Target, a winged helix DNA-binding domain-containing protein from Actinomycetes: MPPSDFDPVLLDPTRLSIVSLLAGVEWAEFSWVRESVGLSPSALSKQVTTLGNHGYVEVDKGYVGKRPRTWLNLSAQGREALESHVAALQRIVDDSRQAARAHQPRPDETRRPGRPSAATDPQTDDGRTGPRDG

Starting design, an 89-residue minibinder: SEEEEERRLERAERLVRRMREAGLSEEDIRELVLPQGPGFLAYPGEPLPRSAEEVGEFYRRFFRRMGWSEEEVEELVEAMKAIYDYLSQ

Co-folded model of the target and the binder:
Amino acid sequence: MPPSDFDPVLLDPTRLSIVSLLAGVEWAEFSWVRESVGLSPSALSKQVTTLGNHGYVEVDKGYVGKRPRTWLNLSAQGREALESHVAALQRIVDDSRQAARAHQPRPDETRRPGRPSAATDPQTDDGRTGPRDG
Amino acid sequence: SEEEEERRLERAERLVRRMREAGLSEEDIRELVLPQGPGFLAYPGEPLPRSAEEVGEFYRRFFRRMGWSEEEVEELVEAMKAIYDYLSQ
């Protein structure tokens, strides 16, 4: 298949939100993802099904105590798709703006999709839960 | 200034053209800046964006979480706001 700069699955901002959130953690609870992206359970379930059909999201079902729990994880394929999609957005923005200023090679890896935010960060140790920047 | 606004809209037109050349449909392009679902905003109950500023805040929030530098985030944000304004005309 020809390489694609854009991934139509990730153009949808809802799916982009889900995948980006999962890129920062390992195995997140369904409810945490739902609350973080602001979806109803049925809406998130449909998006997870779509993402799973594309091989981007893995689902694991189990229990915590007596309660059934569903856990979501970004697959390696999903991580690569996200990174390629984000790089394509950046390249278009850079090309249009001409801000590269004689392009300097960077020894950096591809743009990071985000760091793991640790699953049980109820408020930020480094992040923010208090007053916002503005 | 008028000159800055004109350049901003020309940039948006070029971005939209590049997206079409990459195979994106009109619907795809609109979805980048006029998302239809609550996933555009991270928290329940927040309305869908109705201004360039709200679109910008969406992208700012997302790409900061992805570890982009502040400069990179602001460049993307300004581009998406310009596309919103261009497509809203």

The site on the target is mostly helical. One side runs from Phe6 through Leu11, Asp12 and Pro13 to Leu16, Ser17, Ser20 and Leu21. The other spans Leu82 to Ala100, where hydrophobic Val86, Leu89, Ile92 and Val93 mix with polar and charged residues. Every structure and outcome here is computed, and none rests on a binding measurement. All mutations are in the binder, and each step is made on the running best and compared with it.

Step 1 is Trp68Tyr, in a binder loop, and predicted affinity rises. The starting design cannot be placed on the target with confidence, whereas Tyr68 rests against the target's Val86 and Gln90 and hydrogen bonds to Gln90. The smaller ring may fit more easily, though there is no reliable earlier pose to compare. This becomes the running best.

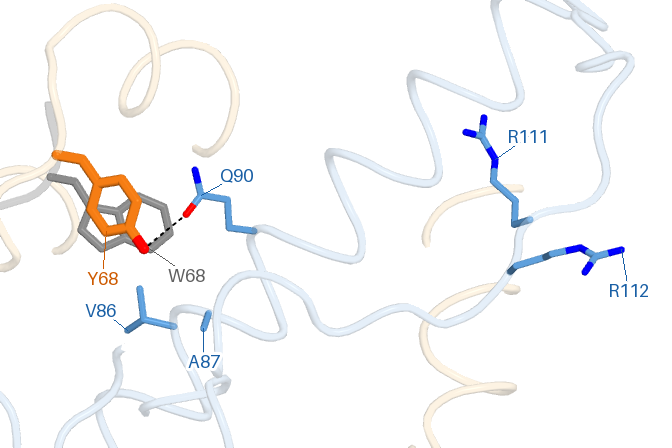
Trp68Tyr near the target's Val86, Ala87 and Gln90, with the old side chain gray, the new one orange and target residues blue. In every panel, a dashed line is a polar contact in that particular model; a bond that most other predictions lack is treated as absent in the text.

Step 2 combines Glu31Trp in helix 2 with Glu75Trp in helix 4, and the design ranks far worse. Glu31 sat near the like charge of the target's Asp12, while Glu75 lay against the target's Val93, close to Asp94, and formed a salt bridge with Arg97. With both tryptophans, no reliable pose remains. Added bulk or the missing salt bridge could be responsible, and the two mutations cannot be separated. Both are dropped.

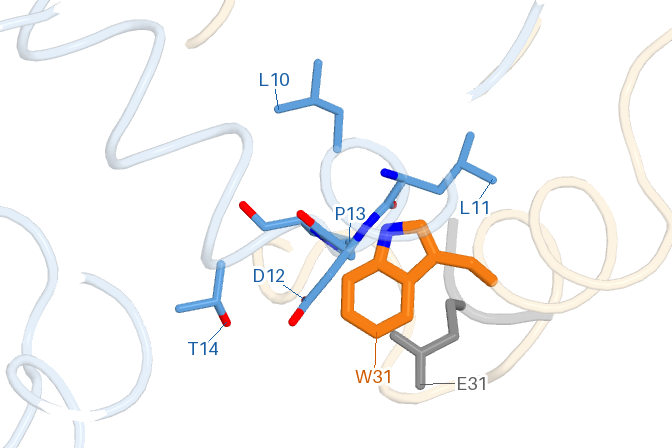
Glu31Trp overlaid on the earlier pose, beside target residues Leu11, Asp12 and Pro13.

Step 3, Leu24Ile in a loop, is computed to be unfavorable. Leu24 nestles against the target's Phe6 and Leu11, but the isoleucine variant has no dependable placement. The two side chains are about equally hydrophobic, so shape may matter, since isoleucine branches closer to the backbone. Leu24 stays.

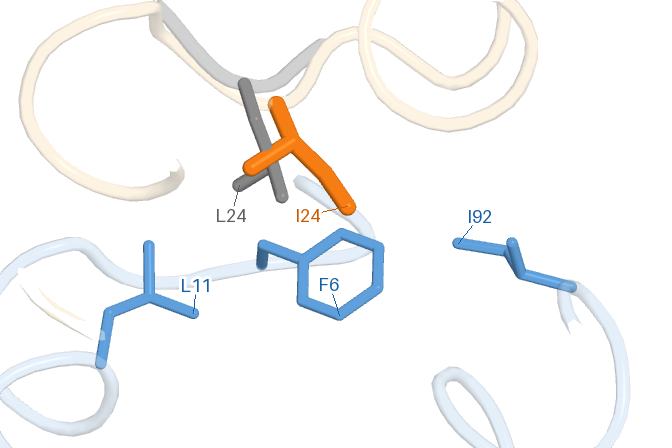
Leu24Ile overlaid on the earlier pose, with the target's Phe6, Leu11 and Ile92.

Step 4 returns to the loop position 68 with Tyr68Leu, and predicted affinity rises sharply. Leucine still touches the target's Val86 and Gln90 but gives up the hydrogen bond, which is evidently dispensable. The pose shifts, and the binder's Leu15 and Ala79 lose contact with the target's Ile92 and Val93, respectively. Contacts alone don't explain the gain, but the trend from Trp to Tyr to Leu suggests that less bulk lets the binder seat better. Leu68 is carried forward.

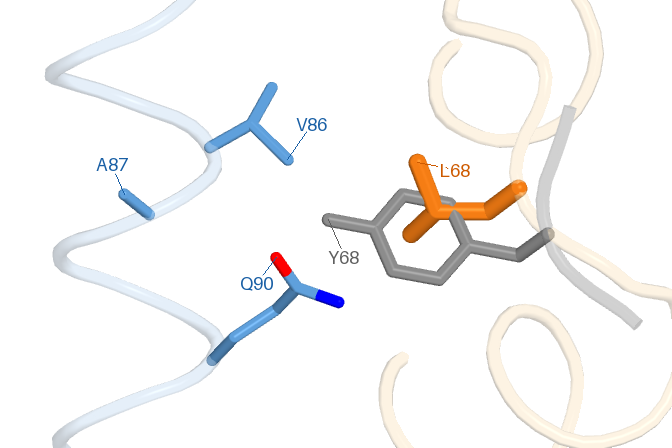
Tyr68Leu next to the target's Val86, Ala87 and Gln90.

With step 5, Leu15Pro in helix 1, the design ranks far worse. Leu15 covers the target's Val93 and Ser96, while proline reaches only Ser96. The binder also moves, and its Glu31, Tyr43 and Arg65 lose contacts. Proline lacks the backbone NH that a helix needs, so distortion probably adds to the lost hydrophobic packing. Leucine is retained.

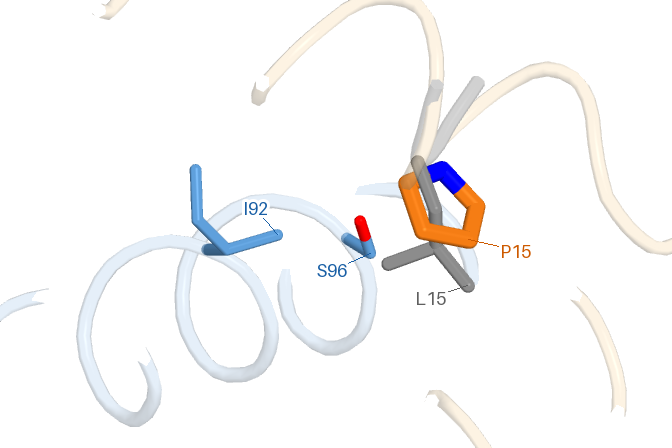
Leu15Pro near the target's Ile92 and Ser96, with the old binder laid onto the new pose.

Step 6 puts Arg65Glu in helix 3, and predicted affinity falls steeply. Arg65 hydrogen bonds to the target's Ser20 and lies along Ser20 and Leu21. Glutamate only grazes Ser20, and new contacts elsewhere in the shifted pose do not compensate. Arginine's long stem and hydrogen-bond-donating tip seem to suit this mixed polar and greasy patch, so it stays.

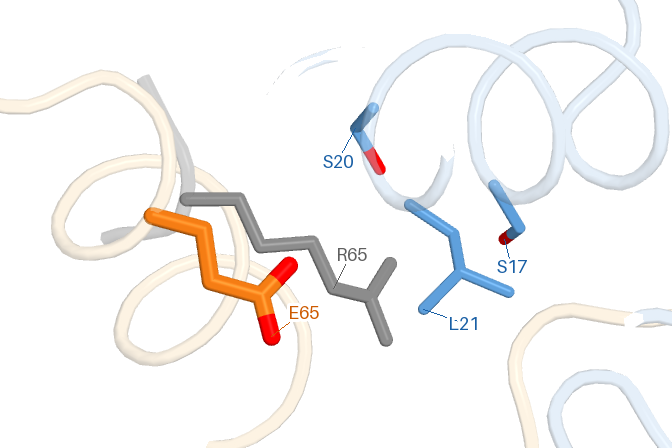
Arg65Glu facing the target's Ser17, Ser20 and Leu21.

Step 7, Asp28Thr in helix 2, is computed to be strongly unfavorable. Asp28 leans on the target's Leu11, which threonine scarcely reaches. As the pose changes, the binder's Arg18 leaves the target's Ile92 and its Glu31 leaves Asp12, while its Met66 meets Glu83. The local loss looks small for such a penalty, so perhaps the branched threonine also sits poorly in the helix. The mutation is discarded.

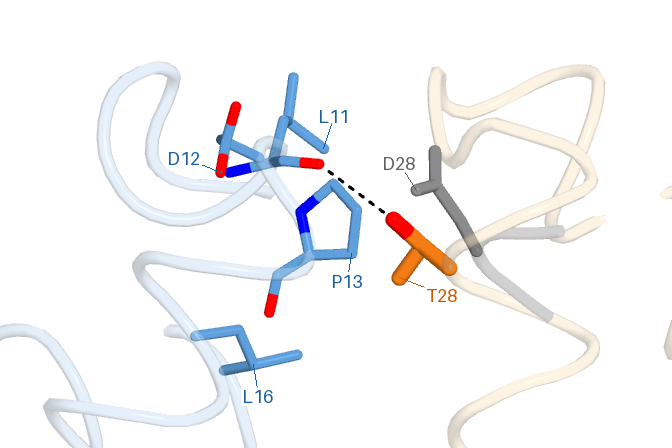
Asp28Thr with the target's Leu11, Asp12, Pro13 and Leu16, the old binder laid onto the new pose.

Step 8 pairs Pro35Gly in a loop with Phe62Val in helix 3, and the design ranks better. Pro35 rested on the target's Pro13, which glycine hardly touches. Phe62 spanned the target's Leu16, Ser20, Leu82 and Val86, and valine keeps only Leu16. Meanwhile the binder's Tyr59 gains a contact with Leu16, and its Tyr43 loses one with the target's Ser40. Relieved crowding or a more flexible loop could explain the benefit, but neither mutation can be credited alone. Both enter the running best.

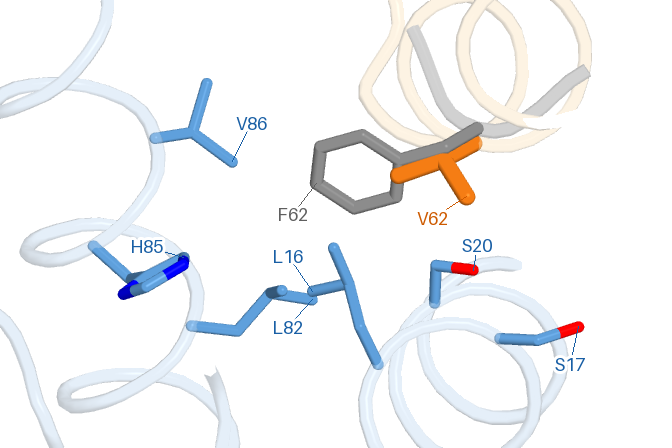
Phe62Val among the target's Leu16, Ser17, Ser20, Leu82, His85 and Val86.

In step 9, the loop mutation Leu24Arg, predicted affinity falls. Arginine holds on to the target's Phe6 but loses Leu11, and an added contact between the binder's Met19 and Phe6 doesn't make up for it. Taken with the isoleucine result, this suggests that the spot favors both leucine's shape and its nonpolar character. Leu24 remains.

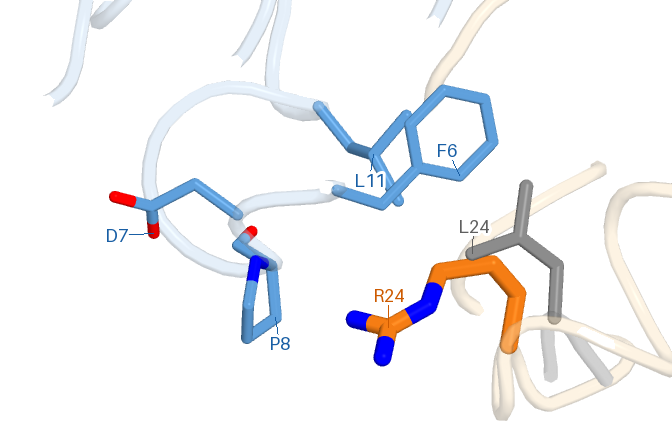
Leu24Arg beside the target's Phe6, Asp7, Pro8 and Leu11.

Step 10 makes Glu31Lys in helix 2 and Tyr59Ala in helix 3, a pair computed to be very unfavorable. Glu31 touched the target's Leu11 and Asp12. Lysine removes the like-charge pairing but forms no salt bridge with Asp12, merely brushing Leu11 and Pro13. Alanine loses Tyr59's contact with the target's Leu16, and the pose shifts. Either loss could matter, and neither mutation is kept.

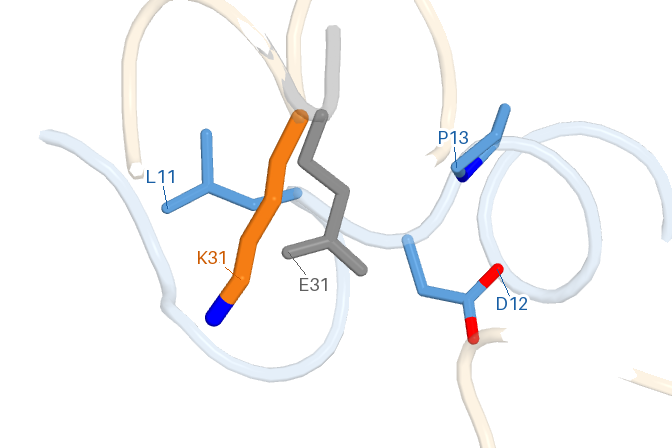
Glu31Lys near the target's Leu11, Asp12 and Pro13.

Step 11, Arg14Ile in helix 1 with Ala42Glu in a loop, ranks about the same. Ile14 extends arginine's contact with the target's Ala100 to Ser96 and Ala99. Ala42 only skimmed the target's Gly38, and Glu42 has no lasting partner. The pose moves without a net gain, so either these edge positions matter little or their effects cancel. The running best is unchanged.

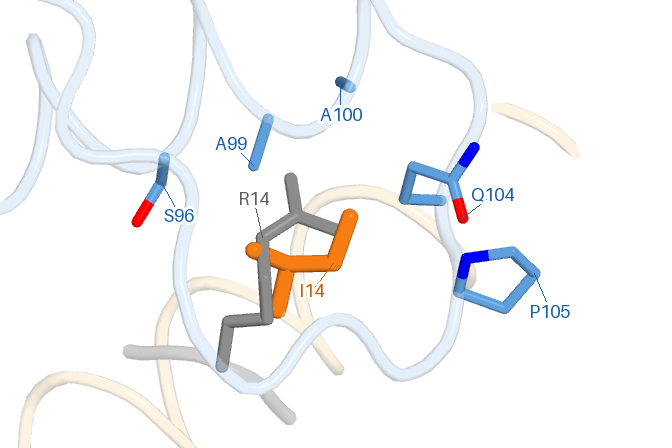
Arg14Ile alongside the target's Ser96, Ala99 and Ala100.

Step 12 is Tyr59Ser in helix 3, and predicted affinity drops a long way. Serine loses the contact with the target's Leu16. In the shifted pose, the binder's Glu31 comes off the target's Leu11 and its Leu32 meets Leu89, the latter also seen with Ala59. Shrinking position 59 is therefore costly by itself, and it might account for much of step 10. Tyr59 stays.

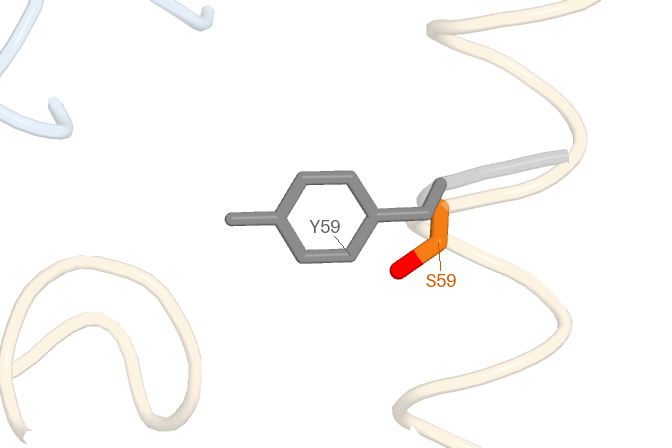
Tyr59Ser with the old binder laid onto the new pose, where no target residue is near enough to be drawn.

Step 13, Met19Phe in helix 1, leaves predicted affinity essentially level. Methionine touches the target's Ile92, and the ring adds Phe6 and Leu89. The binder's Ala79 regains the target's Val93, but its Arg18 loses Ile92. This hydrophobic patch appears to accept a bigger side chain without rewarding it, and Met19 is retained.

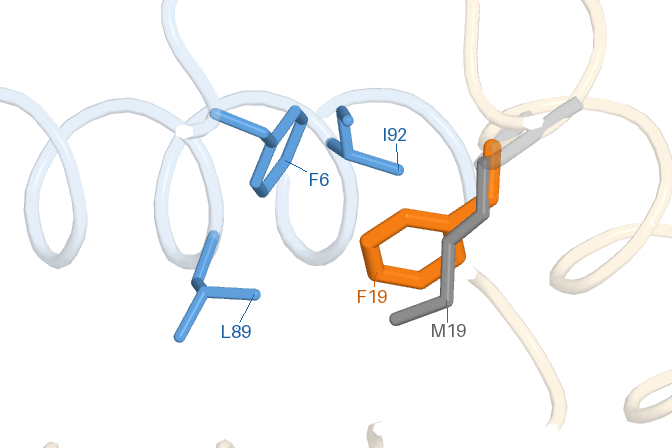
Met19Phe among the target's Phe6, Leu89 and Ile92.

Step 14 brings together Met19Glu in helix 1 and Asp28Glu in helix 2, and the design ranks much worse. The original residues contacted the target's Ile92 and Leu11, respectively, and the variant can no longer be docked with confidence. A carboxylate in the greasy surroundings of position 19 is a plausible cause, but position 28 has already proved sensitive. Both mutations are set aside.

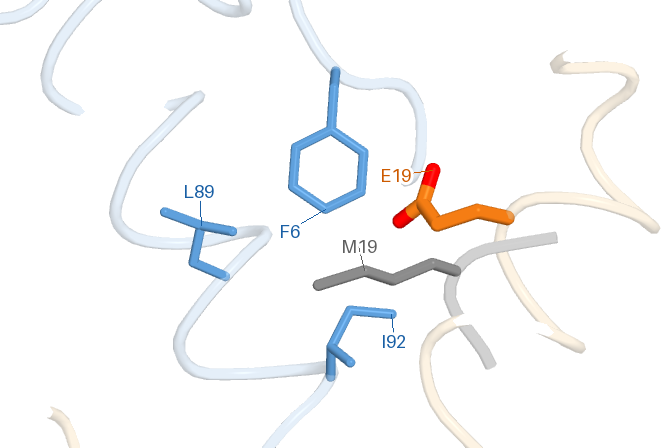
Met19Glu overlaid on the earlier pose, with the target's Phe6, Leu89 and Ile92.

Step 15, Tyr59His in helix 3, is computed to be unfavorable. Histidine also fails to hold the target's Leu16, and the pose again shifts so that the binder's Leu32 meets the target's Leu89. The penalty is milder than with serine, so a ring may preserve some useful bulk, though apparently without tyrosine's reach. Tyrosine is kept.

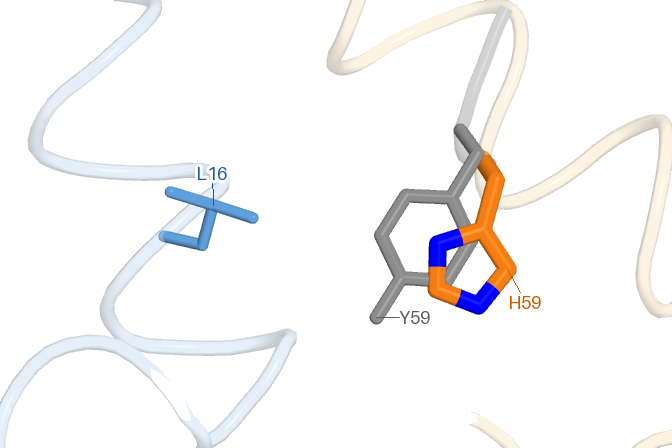
Tyr59His near the target's Leu16.

At step 16, Leu32Val in helix 2, predicted affinity falls. Leucine sits against the target's Leu11, while the shorter valine makes only glancing contact. The binder's Tyr43 picks up the target's Gly38, but that seems a poor trade for hydrophobic packing. Leu32 stays.

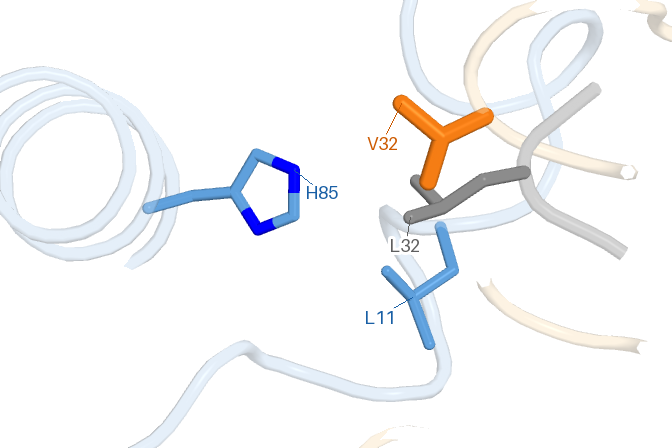
Leu32Val with the target's Leu11 and His85.

Step 17 is Glu75Arg in helix 4, which ranks far worse. Glu75 lies on the target's Val93 and pairs with Arg97, despite the nearby Asp94. Arginine might be expected to suit Asp94, yet the model finds no trustworthy pose. The likely reading is that the salt bridge to Arg97 outweighs any repulsion from Asp94, which also fits the tryptophan variant in step 2. Glutamate is retained.

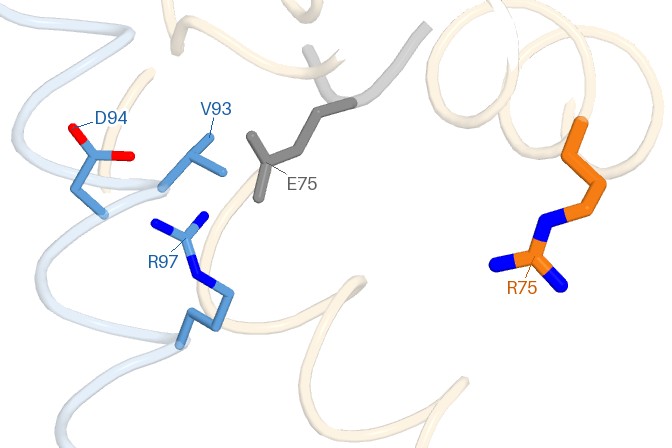
Glu75Arg overlaid on the earlier pose, facing the target's Val93, Asp94 and Arg97.

Step 18, Met80Gln in helix 4, is computed to be unfavorable. Met80 presses against the target's Leu89, and glutamine nearly loses that contact. The two are similar in length, so the polar amide is probably a poorer partner for leucine than methionine's nonpolar end. The mutation is dropped.

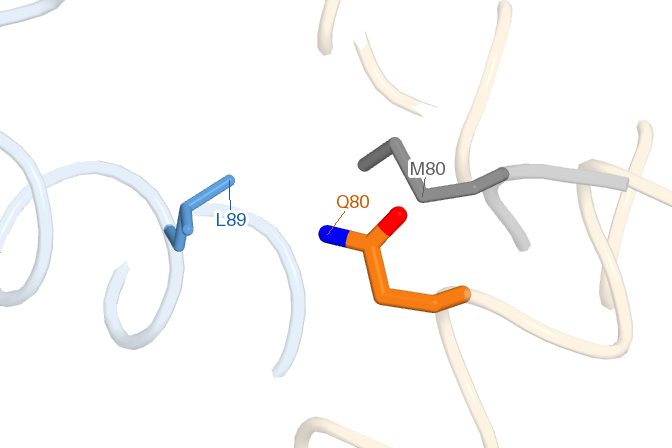
Met80Gln beside the target's Leu89.

Step 19, Ala42Gln in a loop, ranks about even with the running best. Alanine's faint contact with the target's Gly38 disappears, and glutamine finds no stable partner. The binder's Ala22 gains a backbone hydrogen bond to the target's Ser4, with no evident benefit. As with glutamate, position 42 seems to lie outside the working interface, and alanine stays.

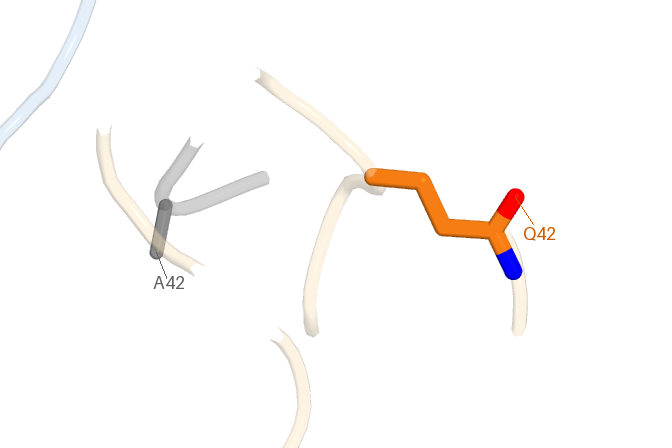
Ala42Gln with the old binder laid onto the new pose and no target residue close enough to show.

The best design overall is the one from step 8, carrying Pro35Gly, Phe62Val and Trp68Leu. It ranks far better than the start, and its predicted interface is confident.

Final sequence: SEEEEERRLERAERLVRRMREAGLSEEDIRELVLGQGPGFLAYPGEPLPRSAEEVGEFYRRVFRRMGLSEEEVEELVEAMKAIYDYLSQ

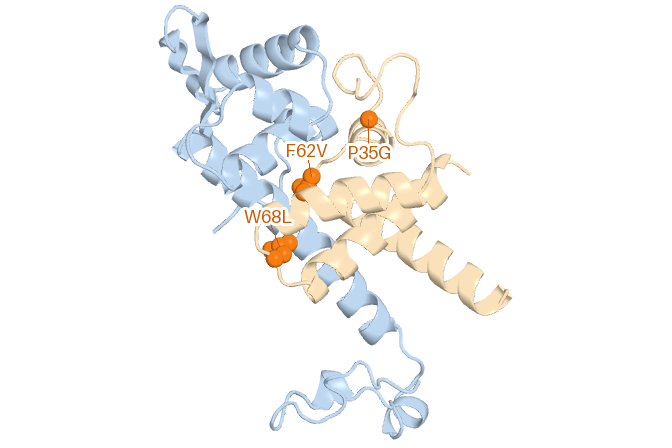
The final complex, with the target pale blue, the binder pale orange and side chains that differ from the start as orange spheres.

For this target, the predictions favor well-fitted hydrophobic side chains on both sides of the site. On one, the binder's Leu24 covers the target's Phe6 and Leu11, its Leu32 and Asp28 also meet Leu11, and its Tyr59 and Val62 share Leu16. On the other, the binder's Leu15, Met19 and Met80 contact the target's Val93, Ile92 and Leu89, respectively. The binder's Phe40, Phe58, Phe63, Met66 and Leu76 add further packing, although no step tests them.

The models also favor two polar anchors: a long hydrogen-bond donor at binder position 65 for the target's Ser17 and Ser20, and an acid at position 75 for the target's Arg97. Less bulk is preferred at position 68, even though Leu68 is not among the final model's steady contacts, and Gly35 and Val62 are supported only as a pair.

The predictions argue against reversing the charge of either anchor, putting proline at 15, shrinking 32 or 59, placing β-branched residues at 24 or 28, and making 24 or 80 polar. Extra contacts alone, as at 14 and 19, bring no computed gain.